# Side-chain changes in a minibinder for 8-oxo-dGTP diphosphatase

The target is 8-oxo-dGTP diphosphatase from Micromonosporaceae.

Target sequence: MPISAYITGLRAHVGHDLLLLPGASGVVRDADGRILLLKRSDNGQWSLPAGMIDPGEQPADAALREIFEETGVVAEIERLGGVAMHGAQYPNGDRCEYLAVWFRCRAVGGEARPDGDESLEVGWFAPDELPEVGELTKLRIETTADPDSPPWFAQPGEAPAALGHKHGL

Starting binder sequence: MLTREEKLEIAREVAREVVRRYKRKHPNFELNGARIKSIIEYIAYYLKNVYGVEFDDEAEEVVREVLREQ

Predicted starting complex, target first:
Amino acid sequence: MPISAYITGLRAHVGHDLLLLPGASGVVRDADGRILLLKRSDNGQWSLPAGMIDPGEQPADAALREIFEETGVVAEIERLGGVAMHGAQYPNGDRCEYLAVWFRCRAVGGEARPDGDESLEVGWFAPDELPEVGELTKLRIETTADPDSPPWFAQPGEAPAALGHKHGL
Amino acid sequence: MLTREEKLEIAREVAREVVRRYKRKHPNFELNGARIKSIIEYIAYYLKNVYGVEFDDEAEEVVREVLREQ
């Protein structure tokens, strides 16, 4: 996956040192309550559409943009899903910690399809028929199931055990 | 309050940026009818939500002109 020019510029100055970065994602449901997932080309895992928040961009706009760019689906924000920190270390030695912001979203247009480069497959899955997904993806799906619940966050002092110290957004 | 010319220029600029980002993320993509429809739907929602610009016939024509250049 190509990284943004912004991150490339930072890495030229800091090498592989830890970067603290903002990320956004969306849990998109269709009218039948099926959840939009994509199979990542870099690791073959099913996950939610997600990506970096760019300079000058609000988290909600980043989530909607990443949903469209990665899946072809046009979505609308219904509510904030939650916030959490998680870490990643990439095979090239790069270290990141992400502030993850995720939203409950509704599909309103577009057509789900793989992009060919960054996603191998895109699909709609019933909540009781999900493919194998990571713990962060499970958390985001669970915390957005109720349209009216408050946003999720870890309580003060709780360990981030539900969020690993590996893998990206 | 935006003038007509400001709205159309915003529409043009948004369309160019959306296509630029999409092509950078998908360097081997070909723009076809289904992709054009999805991109226009996305641009329309983005213009309304971020700029408060309604996607009327003039805005659509400007956006389609940008897409034809790709």

All structures here are computed, and every statement about binding is a prediction drawn from a modelled interface, not a measurement.

## R35L

The binder's R35, in helix 2, lies near the like-charged R113 of the target. With leucine there, predicted binding is essentially unchanged, and the starting binder remains the parent sequence. L35 only grazes R113, so the repulsion it removes probably costs little.

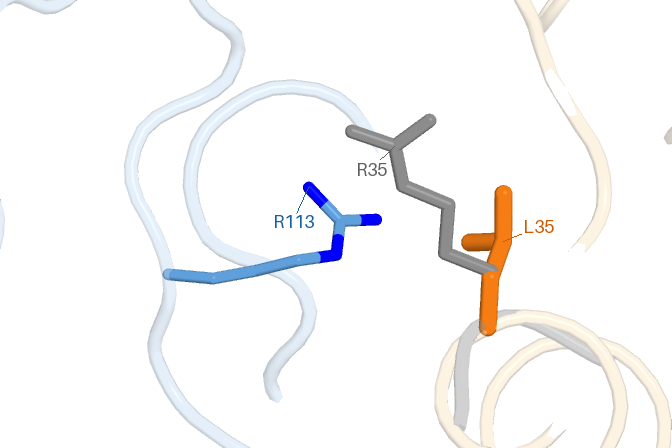
R35L beside target R113, with the old side chain gray, the new one orange and target residues blue. Each close-up shows one of several predicted models, with close polar atoms joined by dashes; the text follows the consensus of the predictions, so the two can differ.

## H26Q

H26, in the binder's loop, hydrogen-bonds to the backbone of target E69 and rests against D115. The glutamine design is predicted to bind far worse and is set aside. No reliable pose emerges, which suggests that a neutral amide substitutes poorly for the ring at this acidic site.

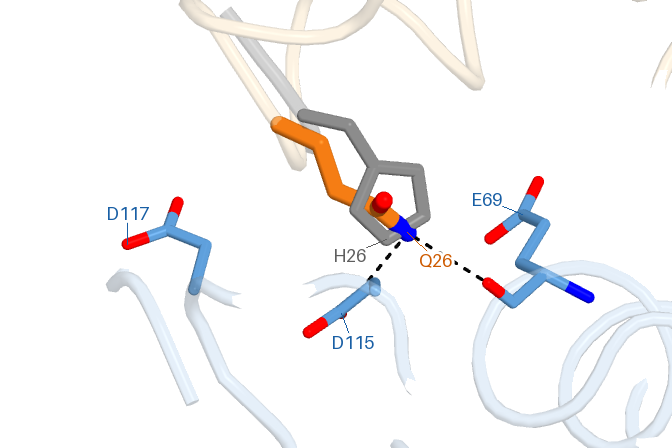
H26Q with target E69, D115 and D117.

## R24I+K25R

Binder R24 brushes target P2, while K25, though near R65, forms salt bridges with E66, E69, E70 and E118. The pair comes out behind in the prediction and is not kept. The pose is uncertain, so neither the bulkier cation at 25 nor the lost charge at 24 can be singled out.

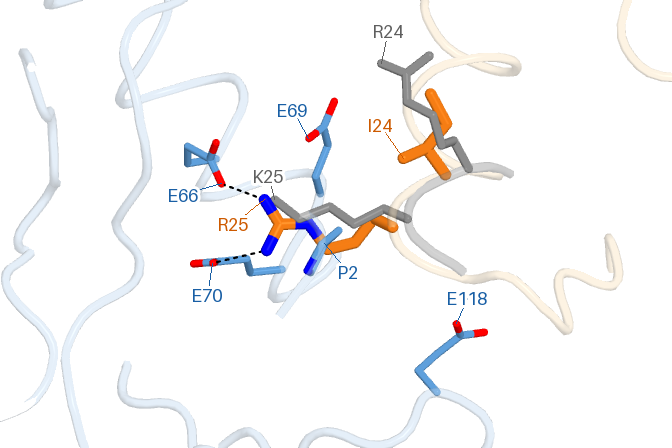
R24I+K25R with target P2, E66, E69, E70 and E118.

## R21L+A34R+R35E

R21, in binder helix 1, bridges to target D54 and E69 and lies against R65. A34 barely reaches target E111 and R113, and R35 sits near R113. The modelled interaction gets much weaker, and the parent sequence stays. Leucine cannot form the salt bridges, a plausible cause, but three changes and no dependable structure leave the matter open.

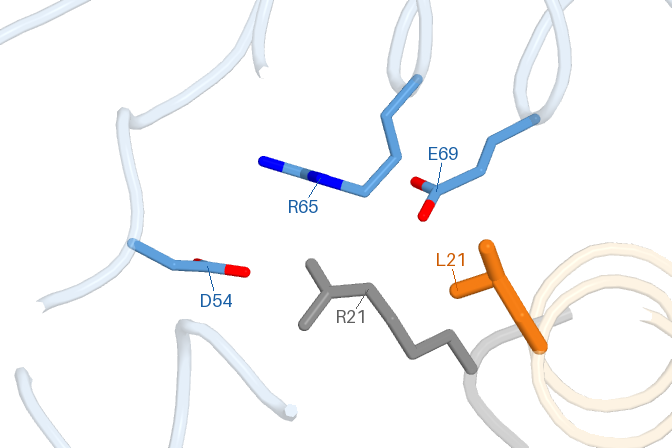
R21L with target D54, R65 and E69.

## R21K+I39D

This design swaps the binder's salt-bridging R21 for lysine and replaces I39, which packs against target F68. It ranks far lower and is dropped. The model cannot place it with confidence. Lysine preserves the charge, so suspicion falls on a carboxylate facing an aromatic ring, although neither change is tested alone.

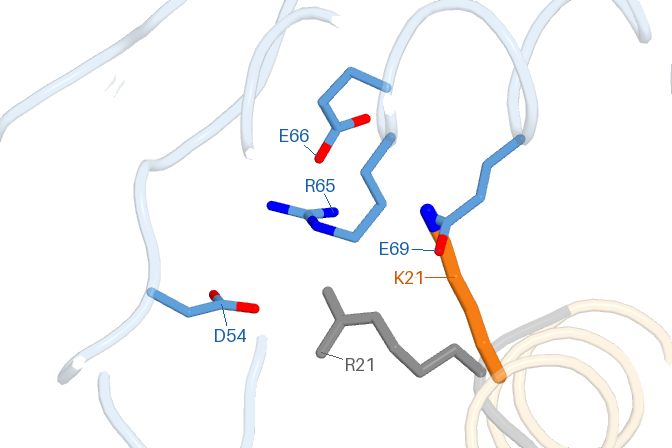
R21K laid onto the parent sequence's pose, with target D54, R65, E66 and E69.

## K25A+E41P

Binder K25 reaches the target's glutamate cluster, and E41 hydrogen-bonds to the backbone of target G110. Predicted binding is much weaker, so neither change is retained. No convincing complex forms. Either change could be responsible, since alanine gives up the salt bridges and proline tends to disrupt a helix.

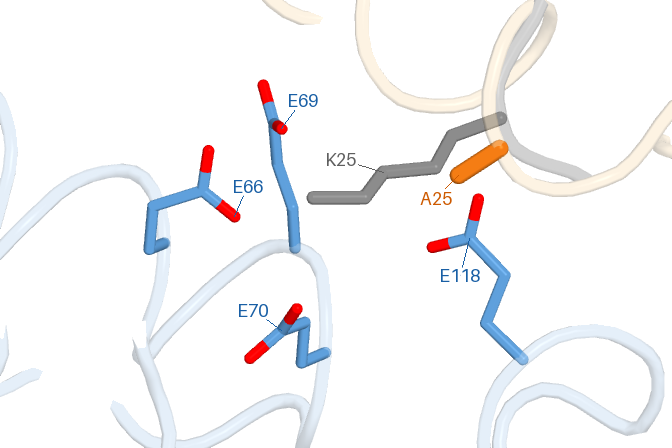
K25A laid onto the parent sequence's pose, with target E66, E69, E70 and E118.

## R21E+A34E+Y45F

Binder R21 pairs with target D54 and E69, A34 lies at the margin of the site, and Y45 packs against target V74 and V108. The design falls far behind in the prediction and is discarded. Its placement is unresolved. Reversing the charge at 21 probably repels the former partners, and the effect of losing the tyrosine hydroxyl cannot be separated out.

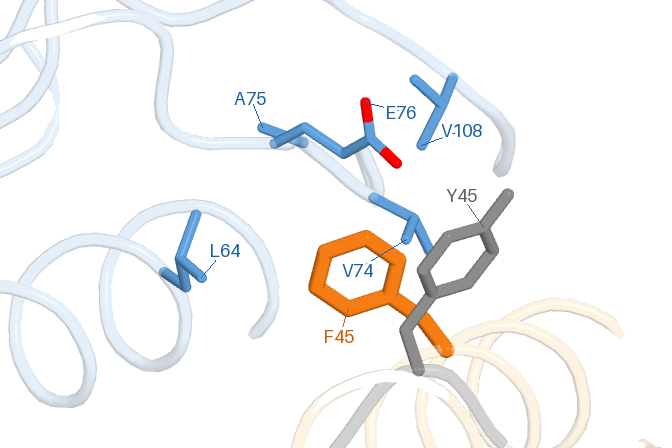
Y45F with target L64, V74, A75, E76 and V108.

## I39M+V50K

In binder helix 2, I39 contacts target F68, and V50 just reaches target D61. This design is predicted to bind better and becomes the parent sequence. M39 still packs against F68, and K50 remains only marginally in touch with D61. A flexible methionine may fit the ring better, or lysine may favor the acidic surface, but the contacts do not explain the gain.

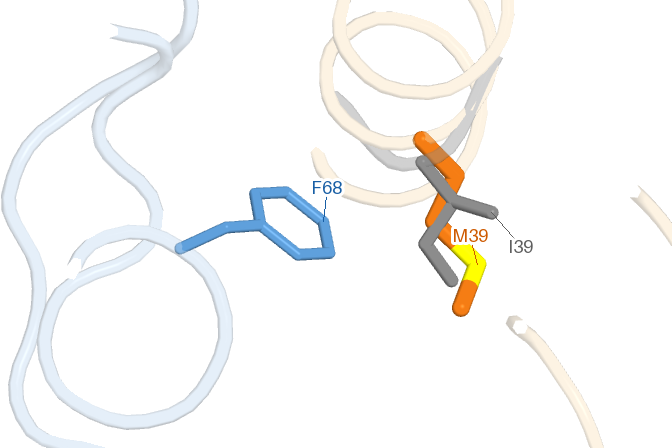
I39M against target F68.

## R21Y+E41L

Here the binder's R21, partner to target D54 and E69, changes along with E41, which bonds to the target's G110 backbone. The modelled interaction gets far weaker, leaving the parent sequence in place. No trustworthy pose is found. Losing polar anchors on both helices is a likely reason, though their shares are unknown.

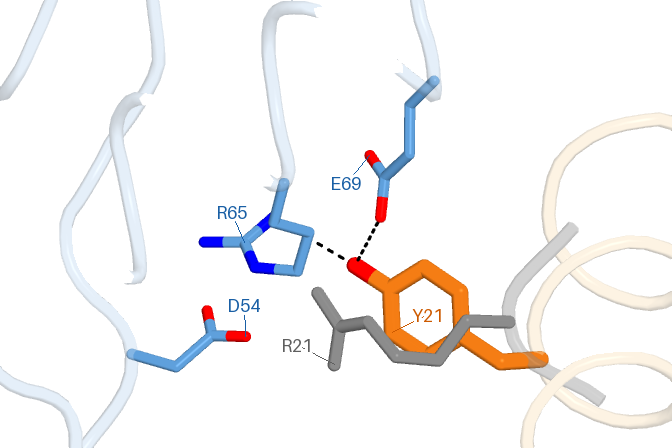
R21Y with target D54, R65 and E69.

## Y42L

Binder Y42 lies against target R65 and F68. Leucine ranks far lower and is not adopted. The design has no well-defined docking position, which suggests that a shorter aliphatic side chain cannot replace the ring's broad packing surface.

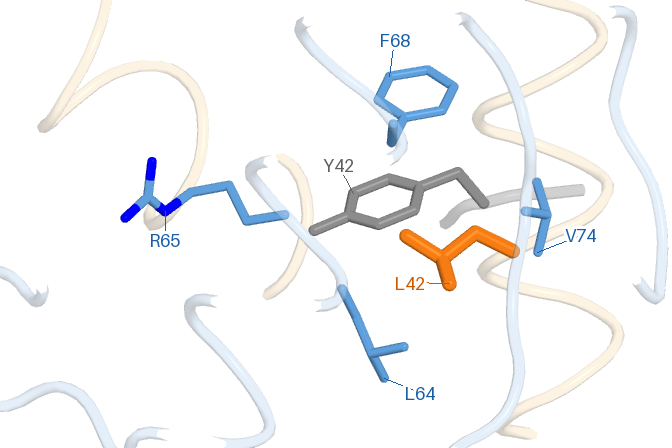
Y42L with target L64, R65, F68 and V74.

## E41S

The binder's E41 hydrogen-bonds to the backbone of target G110. With serine, predicted binding is weaker, and glutamate is kept. S41 merely skims target V74, while binder K25 and Y45 lose their packing against target E118 and V74, respectively. Serine is probably too short to reach the backbone and steady the helix.

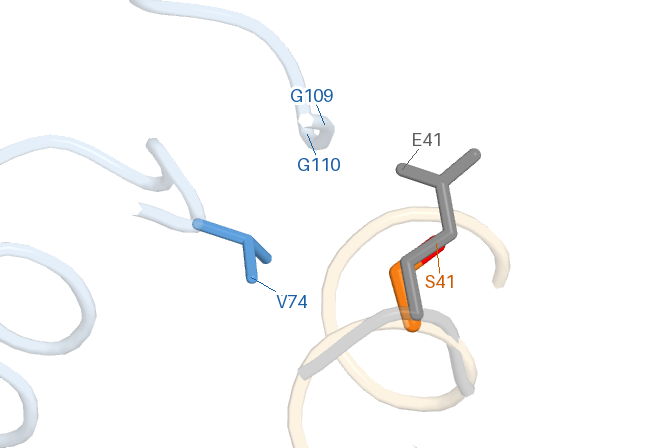
E41S with target V74, G109 and G110.

## S38N

In the parent sequence, binder S38 makes only glancing contact with target F68, G72, V74, G110, E111 and R113. Asparagine comes out ahead in the prediction and is carried forward. N38 hydrogen-bonds to the backbones of target G72 and E111 and packs against G72 and G110. Glycines leave the main chain accessible, and the amide appears to have the right length to link the two loops.

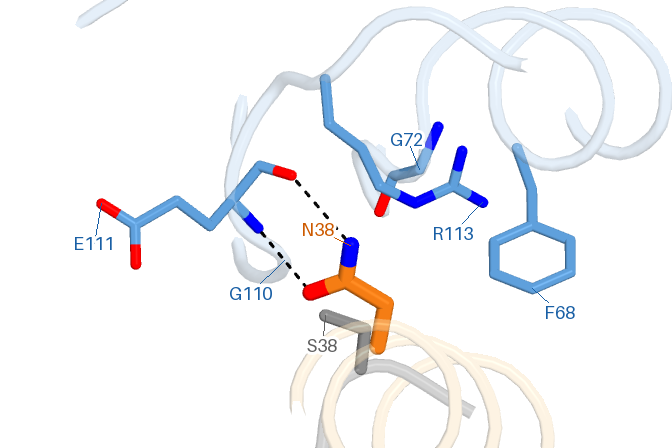
S38N with target F68, G72, G110, E111 and R113.

## E69Q

The binder's own E69, in helix 3, has no lasting contact with the target. Glutamine ranks about level, so the parent sequence stands. Q69 also stays clear of the target, which probably explains the lack of effect, although binder Y42 gains packing against target V74.

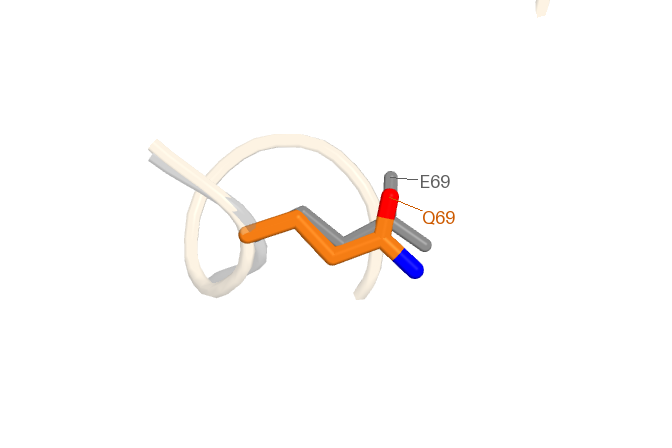
E69Q, with no target residue close enough to be drawn.

## N38H

Binder N38 links the backbones of target G72 and E111. The histidine design is predicted to bind much worse, and asparagine stays. H38 packs against target G110 and E111 but makes neither hydrogen bond, and a new salt bridge from binder R21 to target E57 does not compensate. The site seems to reward precise bonding geometry over bulk.

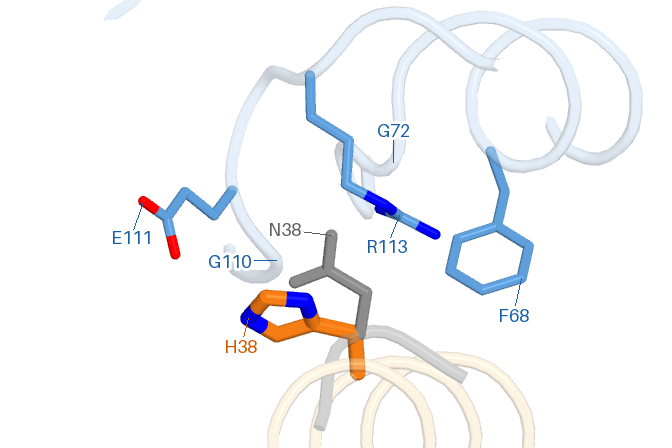
N38H with target F68, G72, G110, E111 and R113.

## H26R+A34Q+R35L

In the parent sequence, binder H26 bonds to target D117 and the E69 backbone and packs against D115 and D117. A34 has no stable contact, and R35, near target R113, bonds to the D115 backbone. The modelled interaction gets stronger, making this design the new parent sequence.

R26 keeps the backbone bond and adds salt bridges to target E69, D115 and E118. Q34 packs against target E111, and L35 hardly meets R113. Elsewhere, binder R21 gains a bridge to target E57, and R24 gains one to D54 while approaching R65. Binder K25 loses its hold on target E69, and Y22 its packing on F68. A long cation among carboxylates is an attractive explanation, and R35L alone made little difference earlier, but R26 is not tested by itself.

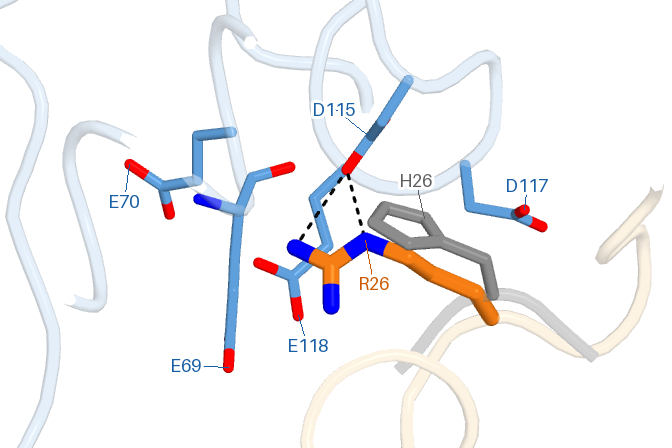
H26R with target E69, E70, D115, D117 and E118.

## R24H+R26A

Binder R24 bridges to target D54, and R26 to target E69, D115 and E118. This design ranks lower and is not carried forward. H24 only brushes target I3, and A26 scarcely reaches D115 and D117. Binder R21 loses target E57 and N28 loses D117, though K25 regains packing on E69. The vanished salt bridges probably account for the decline, without showing which arginine matters more.

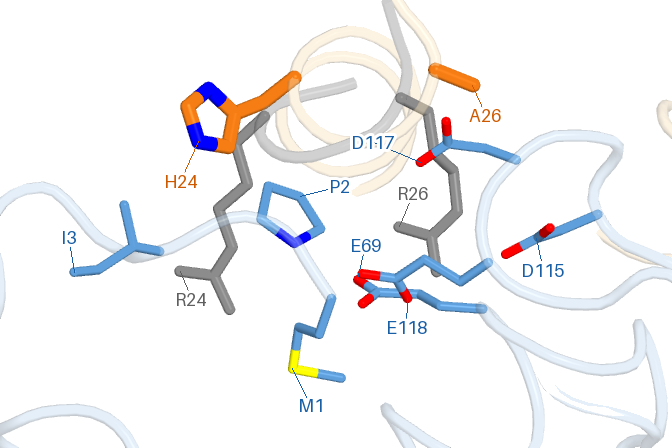
R24H+R26A with target I3, E69, D115, D117 and E118.

## The resulting binder and the target's preferences

The best design carries H26R+A34Q+R35L+S38N+I39M+V50K. It has a confidently modelled interface and is predicted to bind far better than the starting binder.

Final binder sequence: MLTREEKLEIAREVAREVVRRYKRKRPNFELNGQLIKNMIEYIAYYLKNKYGVEFDDEAEEVVREVLREQ

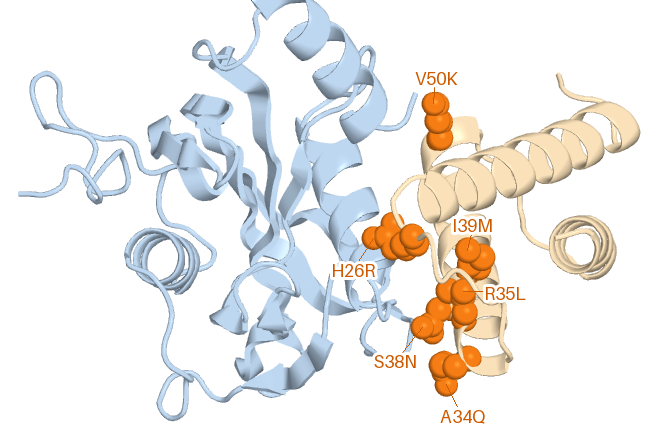
The final complex, with the target pale blue, the binder pale orange and side chains that differ from the start as orange spheres.

The predictions favor long, positive side chains at the end of binder helix 1 and in the following loop. R21 meets target E57, R24 meets D54, K25 meets E66 and E118, and R26 meets E69, D115 and E118. Nearby, binder Y22 hydrogen-bonds to target R113, and N28 to D117. Every replacement of R21 or K25 ranks lower, although always alongside other changes.

Along binder helix 2, the predictions favor polar groups that reach exposed target backbone: N38 for G72 and E111, and E41 for G110. They also favor nonpolar packing, with M39 and aromatic Y42 against target F68, and Y45 against V74 and V108 while it bonds to E76. Binder positions 35 and 69 appear tolerant of the changes tried alone.

The clearest choices to avoid, by prediction, are glutamine at binder position 26, histidine at 38, serine at 41 and leucine at 42. The combined changes also argue, less directly, against stripping positive charge from the loop region, placing an acid against target F68 or putting proline in helix 2.